A phenylalanine projected from a loop of the target, a tail protein from Chloroflexota, amid a cluster of nonpolar side chains on the binder. The binder, a miniprotein of 79 residues, ran a loop and a strand alongside the target's own strands.

Target sequence: MSSFVYNKAKSAILKGEINLLTDTIKVALVGSGYTADKDADEFFDDISNEVSGTGYTAGGKVLSNKGITVEDANDLASFDADDPTWTVSTVTARAAVLYKDTGLASTSPLIAYIDFGQDFSKAGADFTIQWDSAGIFYLGES

Starting binder sequence: DEAARRARLAELARQMEPLAAELRRRFRRPDGRVEHFAPVRVYFPDGLPIEIFDDDYYDDDDQPLLDRYRELSRQAVAL

Co-folded model of the target and the binder:
Amino acid sequence: MSSFVYNKAKSAILKGEINLLTDTIKVALVGSGYTADKDADEFFDDISNEVSGTGYTAGGKVLSNKGITVEDANDLASFDADDPTWTVSTVTARAAVLYKDTGLASTSPLIAYIDFGQDFSKAGADFTIQWDSAGIFYLGES
Amino acid sequence: DEAARRARLAELARQMEPLAAELRRRFRRPDGRVEHFAPVRVYFPDGLPIEIFDDDYYDDDDQPLLDRYRELSRQAVAL
């Protein structure tokens, strides 16, 4: 299992079409039926098997308190946000997808695929993705 | 019952923590890649936080350790 930034997202960021801080960035949950194509998937309507169930609204949740931190000592910049929680949910999630929400799935660029490596399912429970203290993802040298 | 569930979760946490600590120690960023993901944790309130160790940061020698941790995490999620 692997997490990645979609290749077309890299292009959109370089063109200034995605601004992680000022744009509305959402996190959606997908089931194991979605086979993420790092090369071909470009917009939110390219995903399949978005989760459904009690406590989950299609399109997922807006990331709050987004930030970018430059770490000169480590030659990187990181993107972070608050941890999202779906309250009293009944879903089976395999992965999360980050994307810019433009209001239409066909024009909402995908950004990142975050693989959980297994299905997470529990009826009627809160479900939380806890980002690391170092952030969600970063650009930089090894 | 609930006490038995909590006891089983406590035992899984005890087994999982040394594996997670070793996996954090072995973490390596691959050469030539410029985007990286920090580990994420996923959890339910009455369960264990499950740390997600991405294959991209490990090699074949780490696979038995990854397999063992992931097996225990599946048991924890099922409780």

That phenylalanine was the target's Phe120, and around it lay the binder's Val42, Phe44, Ile50, Ile52 and Val77. All structures and changes in binding described here were predicted by computation, and none was measured. Each mutant was compared with its parent, the best design up to that point.

## Mutant 1: positions 29 and 33

With Arg29 changed to Glu and Arg33 to Phe, the binder was predicted to form its complex less readily. Glu29 preserved the hydrogen bond and packing with target Tyr138 but lost contact with Ser142. Phe33 gave up a hydrogen bond to the backbone of target Ser3 and only grazed Gly140 and Glu141. Removing positive charge near that glutamate may have been costly, but the two mutations could not be judged separately.

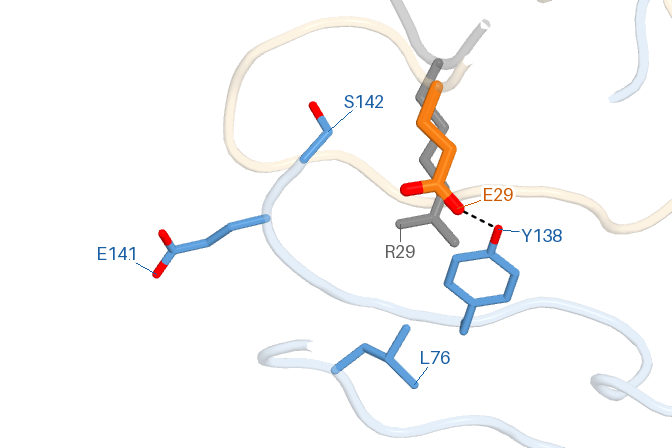
Arg29 to Glu near target Tyr138, Glu141 and Ser142, with the old side chain in gray, the new one in orange and the target's residues in blue. Only one of the repeated predictions is pictured each time, with dashes for its possible hydrogen bonds; the text goes by what most predictions agree on, which may be fewer bonds.

## Mutant 2: position 79

Carrying Leu79 to Ile, the modelled complex appeared about as stable as the parent's. The binder's last residue had only brushed target Lys122, and isoleucine made no lasting contact, so little was probably at stake.

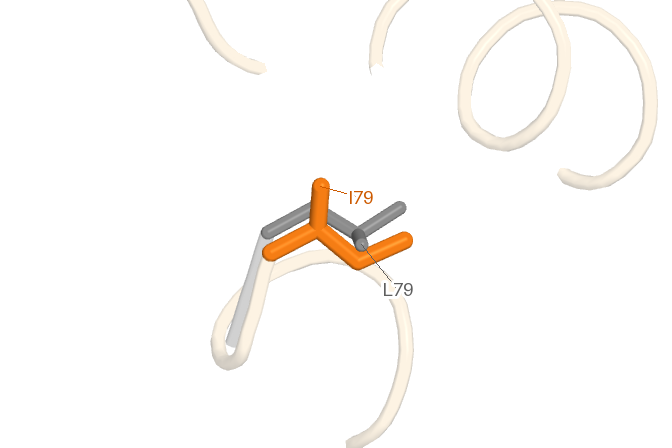
Leu79 to Ile, with no target residue close enough to be drawn.

## Mutant 3: positions 29 and 35

The mutant combining Arg29 to Leu with Glu35 to Asp seemed, by prediction, to bind about as strongly as the parent. Leu29 lay against target Ser142 but no longer engaged Tyr138. The shorter Asp35 lost the salt bridge to target Lys10 and most of its contact with Val5. Elsewhere, binder Arg33 lost its hydrogen bond to Ser3, while binder Gly32 gained one to Ser142. Either the lost contacts were worth little, or gains and losses cancelled.

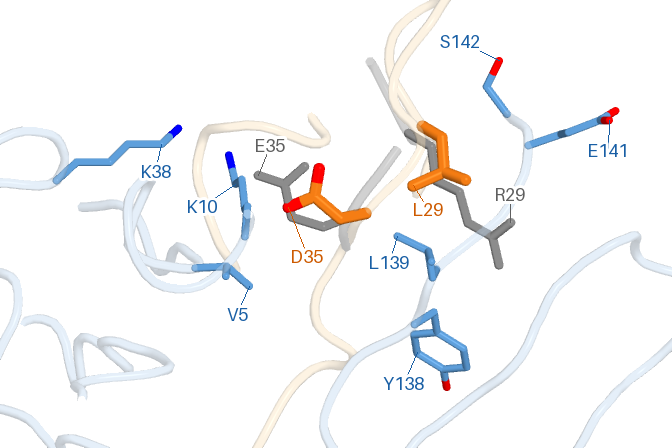
Arg29 to Leu and Glu35 to Asp, with target Val5, Lys10, Tyr138 and Ser142.

## Mutant 4: position 35

Glu35 to Gln was probably a neutral change for predicted binding. Glutamine still rested against target Val5 but, being uncharged, formed no salt bridge with Lys10. Binder Val34 gained contact with target Leu139, and Arg33 again lost its hydrogen bond. The salt bridge thus looked dispensable, as ion pairs often are when water competes for both partners.

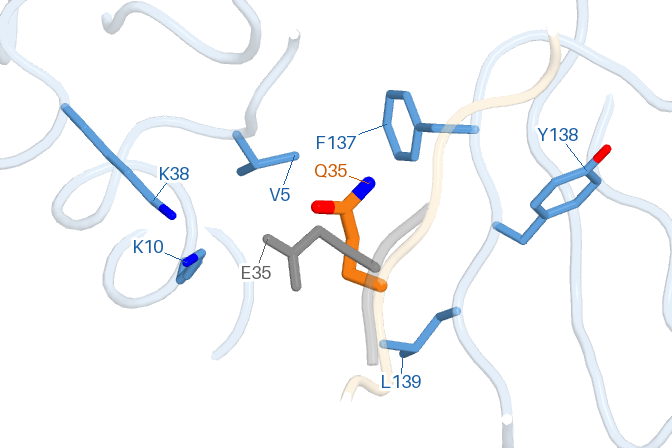
Glu35 to Gln beside target Val5 and Lys10.

## Mutant 5: positions 52 and 54

In the mutant with Ile52 to Pro and Asp54 to Tyr, predicted recognition of the target was poorer than in the parent. Pro52 retained target Phe116 but lost Phe120. Asp54 had met target Ser2 and Ser3, and the larger tyrosine extended this to Met1 and Asp115, hydrogen bonding with Ser3 and the Asp115 backbone. Farther away, however, binder Tyr43, Phe44 and Pro45 lost their packing with target Thr128, Phe127 and Asp126, respectively. One or both mutations may have shifted the binder's strand at a cost exceeding the local gains.

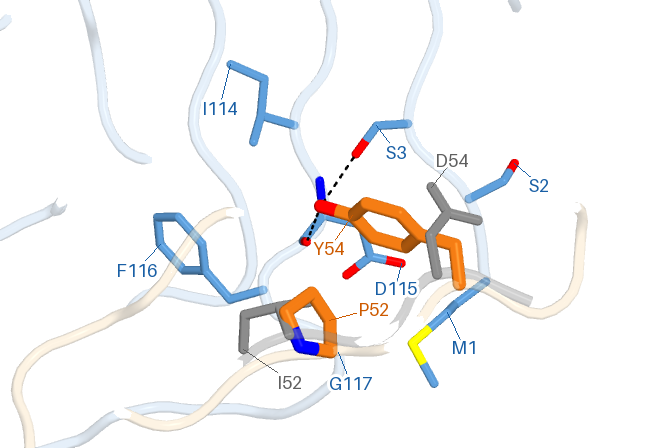
Ile52 to Pro and Asp54 to Tyr, with target Met1, Ser2, Ser3, Asp115 and Phe116.

## Mutant 6: position 52

When Ile52 was changed to Val, the complex was expected to form as readily as before. Like proline, valine touched target Phe116 without reaching Phe120. Loss of that contact alone was therefore an unlikely explanation for the previous result.

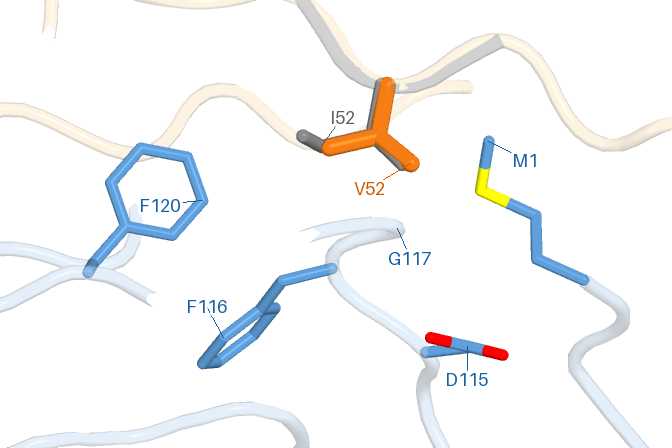
Ile52 to Val near target Phe116 and Phe120.

## Mutant 7: position 41

Bearing Arg41 to Lys, the complex appeared as stable in the model as the parent's. Lysine kept this strand position's packing and backbone hydrogen bond with target Gln130, but lost the salt bridge to Asp132. A second ion pair thus seemed to contribute little.

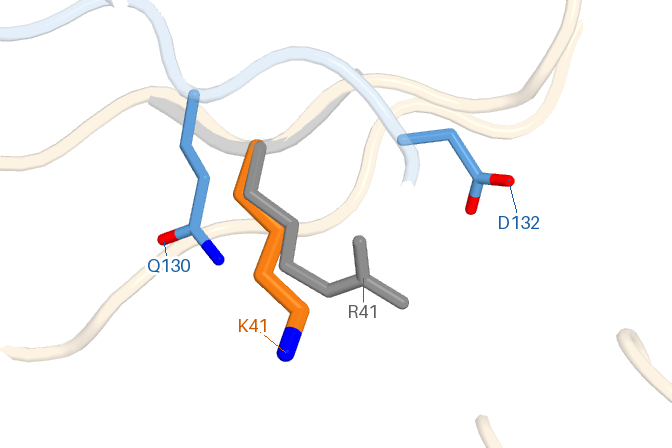
Arg41 to Lys beside target Gln130 and Asp132.

## Mutant 8: position 40

The Val40 to Leu mutant seemed to match the parent in computed binding strength. Valine had lain against target Trp131, and leucine also reached Ile114 and Phe116. This nonpolar patch apparently accepted a larger side chain without rewarding it.

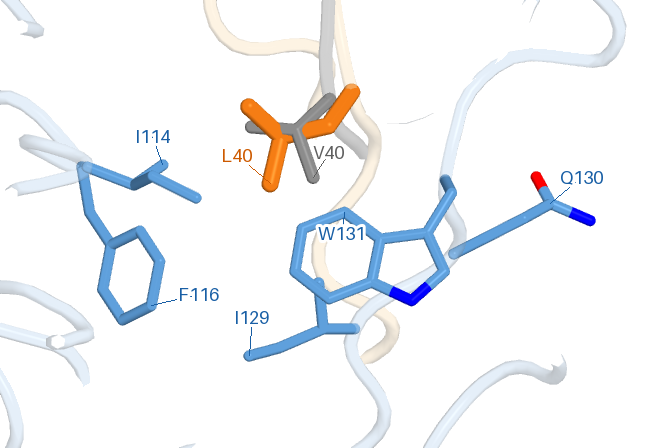
Val40 to Leu among target Ile114, Phe116 and Trp131.

## Mutant 9: positions 37 and 52

Phe37 to Arg, together with Ile52 to Pro, probably gave a far worse binder, according to the prediction. No reliable arrangement of the complex emerged, so the new contacts were unknown. In the parent, the Phe37 ring had nestled among target Ser3, Phe4, Val5, Ala112, Ile114 and Phe137, a largely nonpolar pocket where a charge would be costly to bury. Arginine was a plausible culprit, although Pro52 had also featured in Mutant 5 and may have shared responsibility.

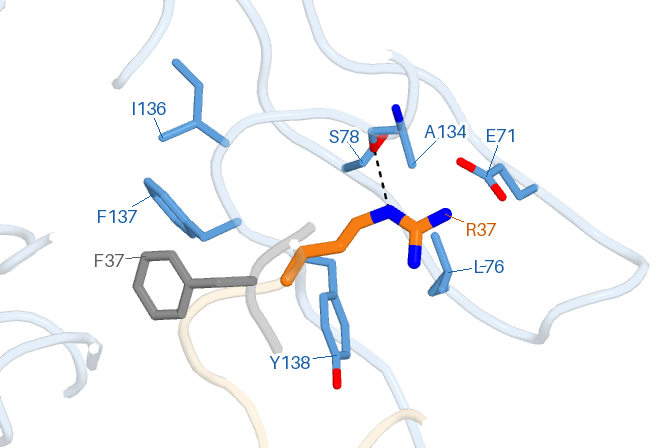
Phe37 to Arg, drawn with target residues including Ile136, Phe137 and Tyr138.

## Mutant 10: positions 36 and 42

With His36 to Pro and Val42 to Ala, modelled recognition fell below the parent's. His36 had lain against target Tyr138 and shared a backbone hydrogen bond with it. Proline, which lacks an amide hydrogen, kept neither contact, and binder Val34 lost its backbone bond to target Gly140. Ala42 largely vacated the space that valine had filled among target Phe116, Phe120 and Phe127. Either defect could have explained the decline.

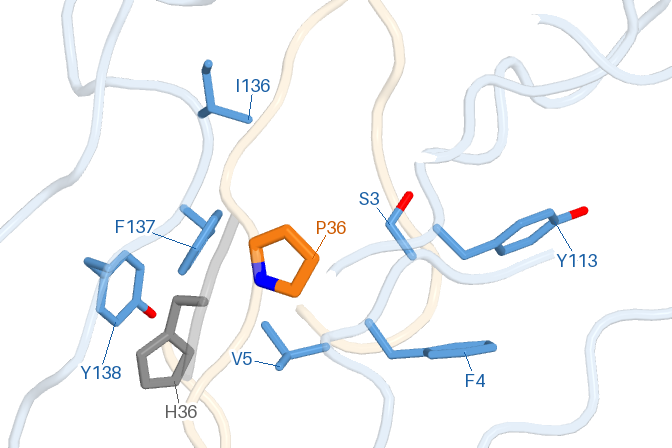
His36 to Pro near target Val5, Phe137 and Tyr138.

## Mutant 11: positions 41 and 45

Given Arg41 to Lys and Pro45 to Lys, the binder was predicted to form its complex more readily. Lys41 again gave up the salt bridge to target Asp132, and binder Ile52 slipped away from Phe120. Pro45 had merely rested against target Asp126, whereas Lys45 also made a backbone hydrogen bond with it, extending the strand pairing and placing a positive charge near an acidic residue. Since Lys41 alone had been neutral, the gain most likely came from Lys45. This mutant became the parent, with both lysines carried forward.

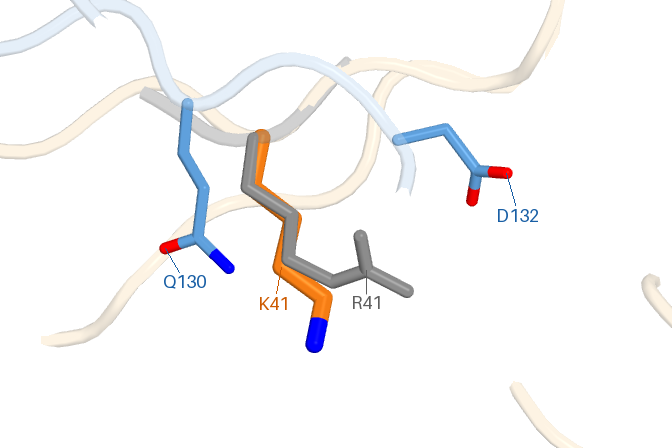
Arg41 to Lys, shown with target Gln130 and Asp132.

## Mutant 12: position 38

Carrying Ala38 to Pro, the computed complex appeared more stable than the parent's. The backbone hydrogen bond with target Ile136 disappeared, but the proline ring kept contact with Asp132 and added Ala134 and Tyr138. This closer fit, perhaps with a stiffening of the binder's loop, seemed to outweigh the lost bond. Pro38 joined the two lysines in the new parent.

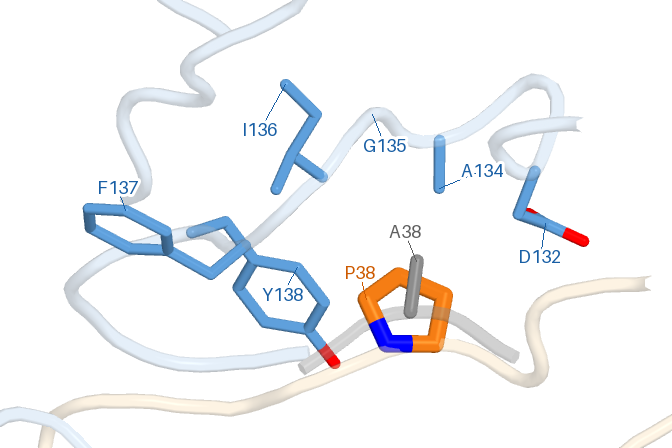
Ala38 to Pro among target Asp132, Ala134, Ile136 and Tyr138.

## Mutant 13: positions 5 and 44

The mutant with Arg5 to Gln and Phe44 to Tyr seemed, in the model, to bind less strongly than the parent. Gln5 removed a positive charge from the vicinity of target Lys122, which would ordinarily relieve repulsion. Tyr44 retained the ring's contacts with target Phe120, Ser121, Lys122, Ala125 and Phe127, and added hydrogen bonds to the backbone from Phe120 to Lys122. Both changes looked favorable, so the contacts did not explain the result.

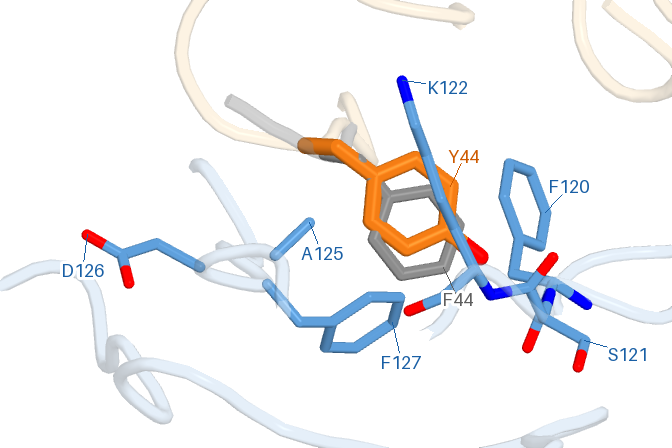
Phe44 to Tyr among target Phe120, Ser121, Lys122, Ala125 and Phe127.

## Mutant 14: position 73

Ser73 to His probably made a far worse binder, as judged by prediction. In the parent, this serine on the binder's second helix scarcely reached target Gln118. Histidine hydrogen bonded to Gln118 and pressed against both it and Phe120. The added contacts offered no clear reason for so large a loss, though the ring may have crowded the target's loop.

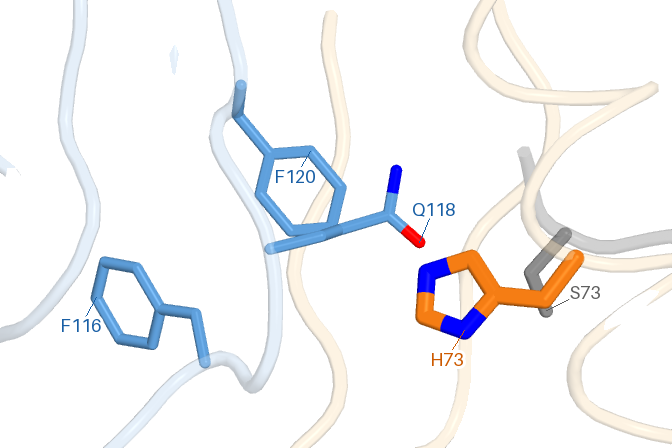
Ser73 to His near target Phe116, Gln118 and Phe120.

## Mutant 15: position 45

In the Lys45 to Met mutant, predicted recognition was poorer than in the parent. Methionine preserved both the packing and the backbone hydrogen bond with target Asp126, so the contacts showed no cause. Because it resembles lysine in shape but is uncharged, a general attraction to the aspartate may have contributed to lysine's advantage over both methionine and proline.

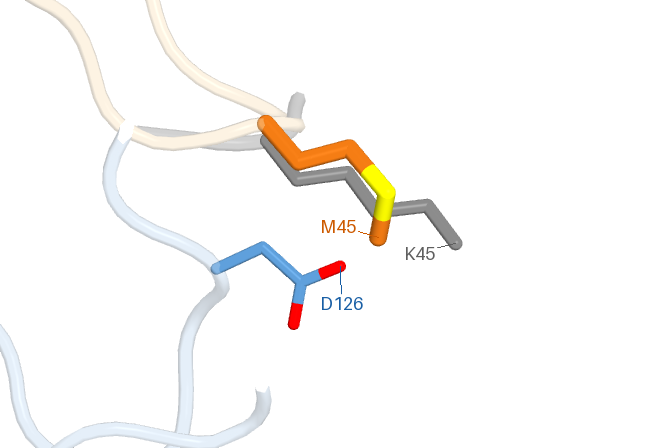
Lys45 to Met beside target Asp126.

## Mutant 16: position 43

With Tyr43 cut back to Ala, the complex was expected to form about as readily as the parent's. The ring's packing against target Thr128 was lost, as was the contact of binder Arg70 with target Met1, but the backbone hydrogen bond with Thr128 survived. This position apparently worked mainly through its backbone.

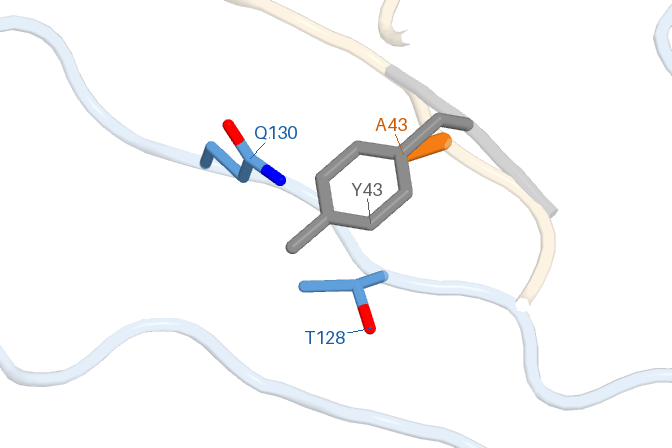
Tyr43 to Ala near target Thr128 and Gln130.

## Mutant 17: position 44

Carrying Phe44 to Tyr alone, the modelled complex appeared far less stable than the parent's. Tyrosine hydrogen bonded to the backbone of target Ser121 and Lys122 but lost contact with Ala125 and Phe127, and neighboring Lys45 no longer rested against Asp126. The pocket may have accommodated the hydroxyl only at a cost in desolvation or fit. Tyr44 was therefore the likely liability in Mutant 13, where Gln5 may have softened its effect.

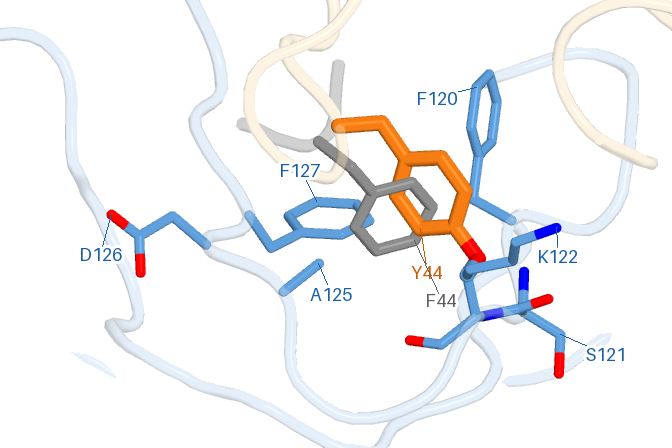
Phe44 to Tyr, with target Phe120, Ser121, Lys122, Ala125 and Phe127.

## What the target favored

The best design overall was Mutant 12, carrying Ala38 to Pro, Arg41 to Lys and Pro45 to Lys. Its interface was modelled with confidence, and it was predicted to bind far better than the starting design.

Final binder sequence: DEAARRARLAELARQMEPLAAELRRRFRRPDGRVEHFPPVKVYFKDGLPIEIFDDDYYDDDDQPLLDRYRELSRQAVAL

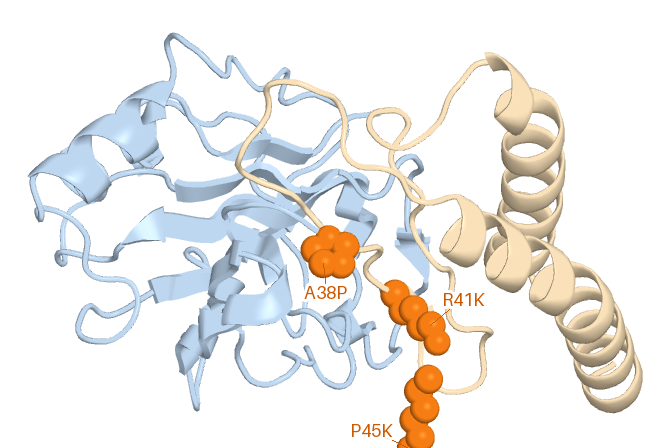
The whole final complex, with the target in pale blue, the binder in pale orange and the side chains that differ from the start as orange spheres.

The predictions favored a binder that paired its backbone with the target through positions 34, 36, 41, 43 and 45 while filling the adjacent nonpolar pockets. They preferred phenylalanine at 44, beside target Phe120 and Phe127, proline at 38, against target Ala134 and Tyr138, and lysine at 45, by target Asp126. Keeping Phe37 in its pocket, Val42 among the target's phenylalanines and His36 against target Tyr138 also looked prudent, though these were changed only in double mutants. Binder positions 35, 40, 41, 43 and 79 tolerated the substitutions tried, as did 52 with valine, and the salt bridges to target Lys10 and Asp132 seemed optional.

The predictions argued against a hydroxyl on the ring at 44, a bulky histidine in place of Ser73 and an uncharged methionine at 45. Less conclusively, they disfavored arginine at 37 and proline at 36 or 52. Throughout, they appeared to favor side chains that suited their surroundings over those that simply added contacts.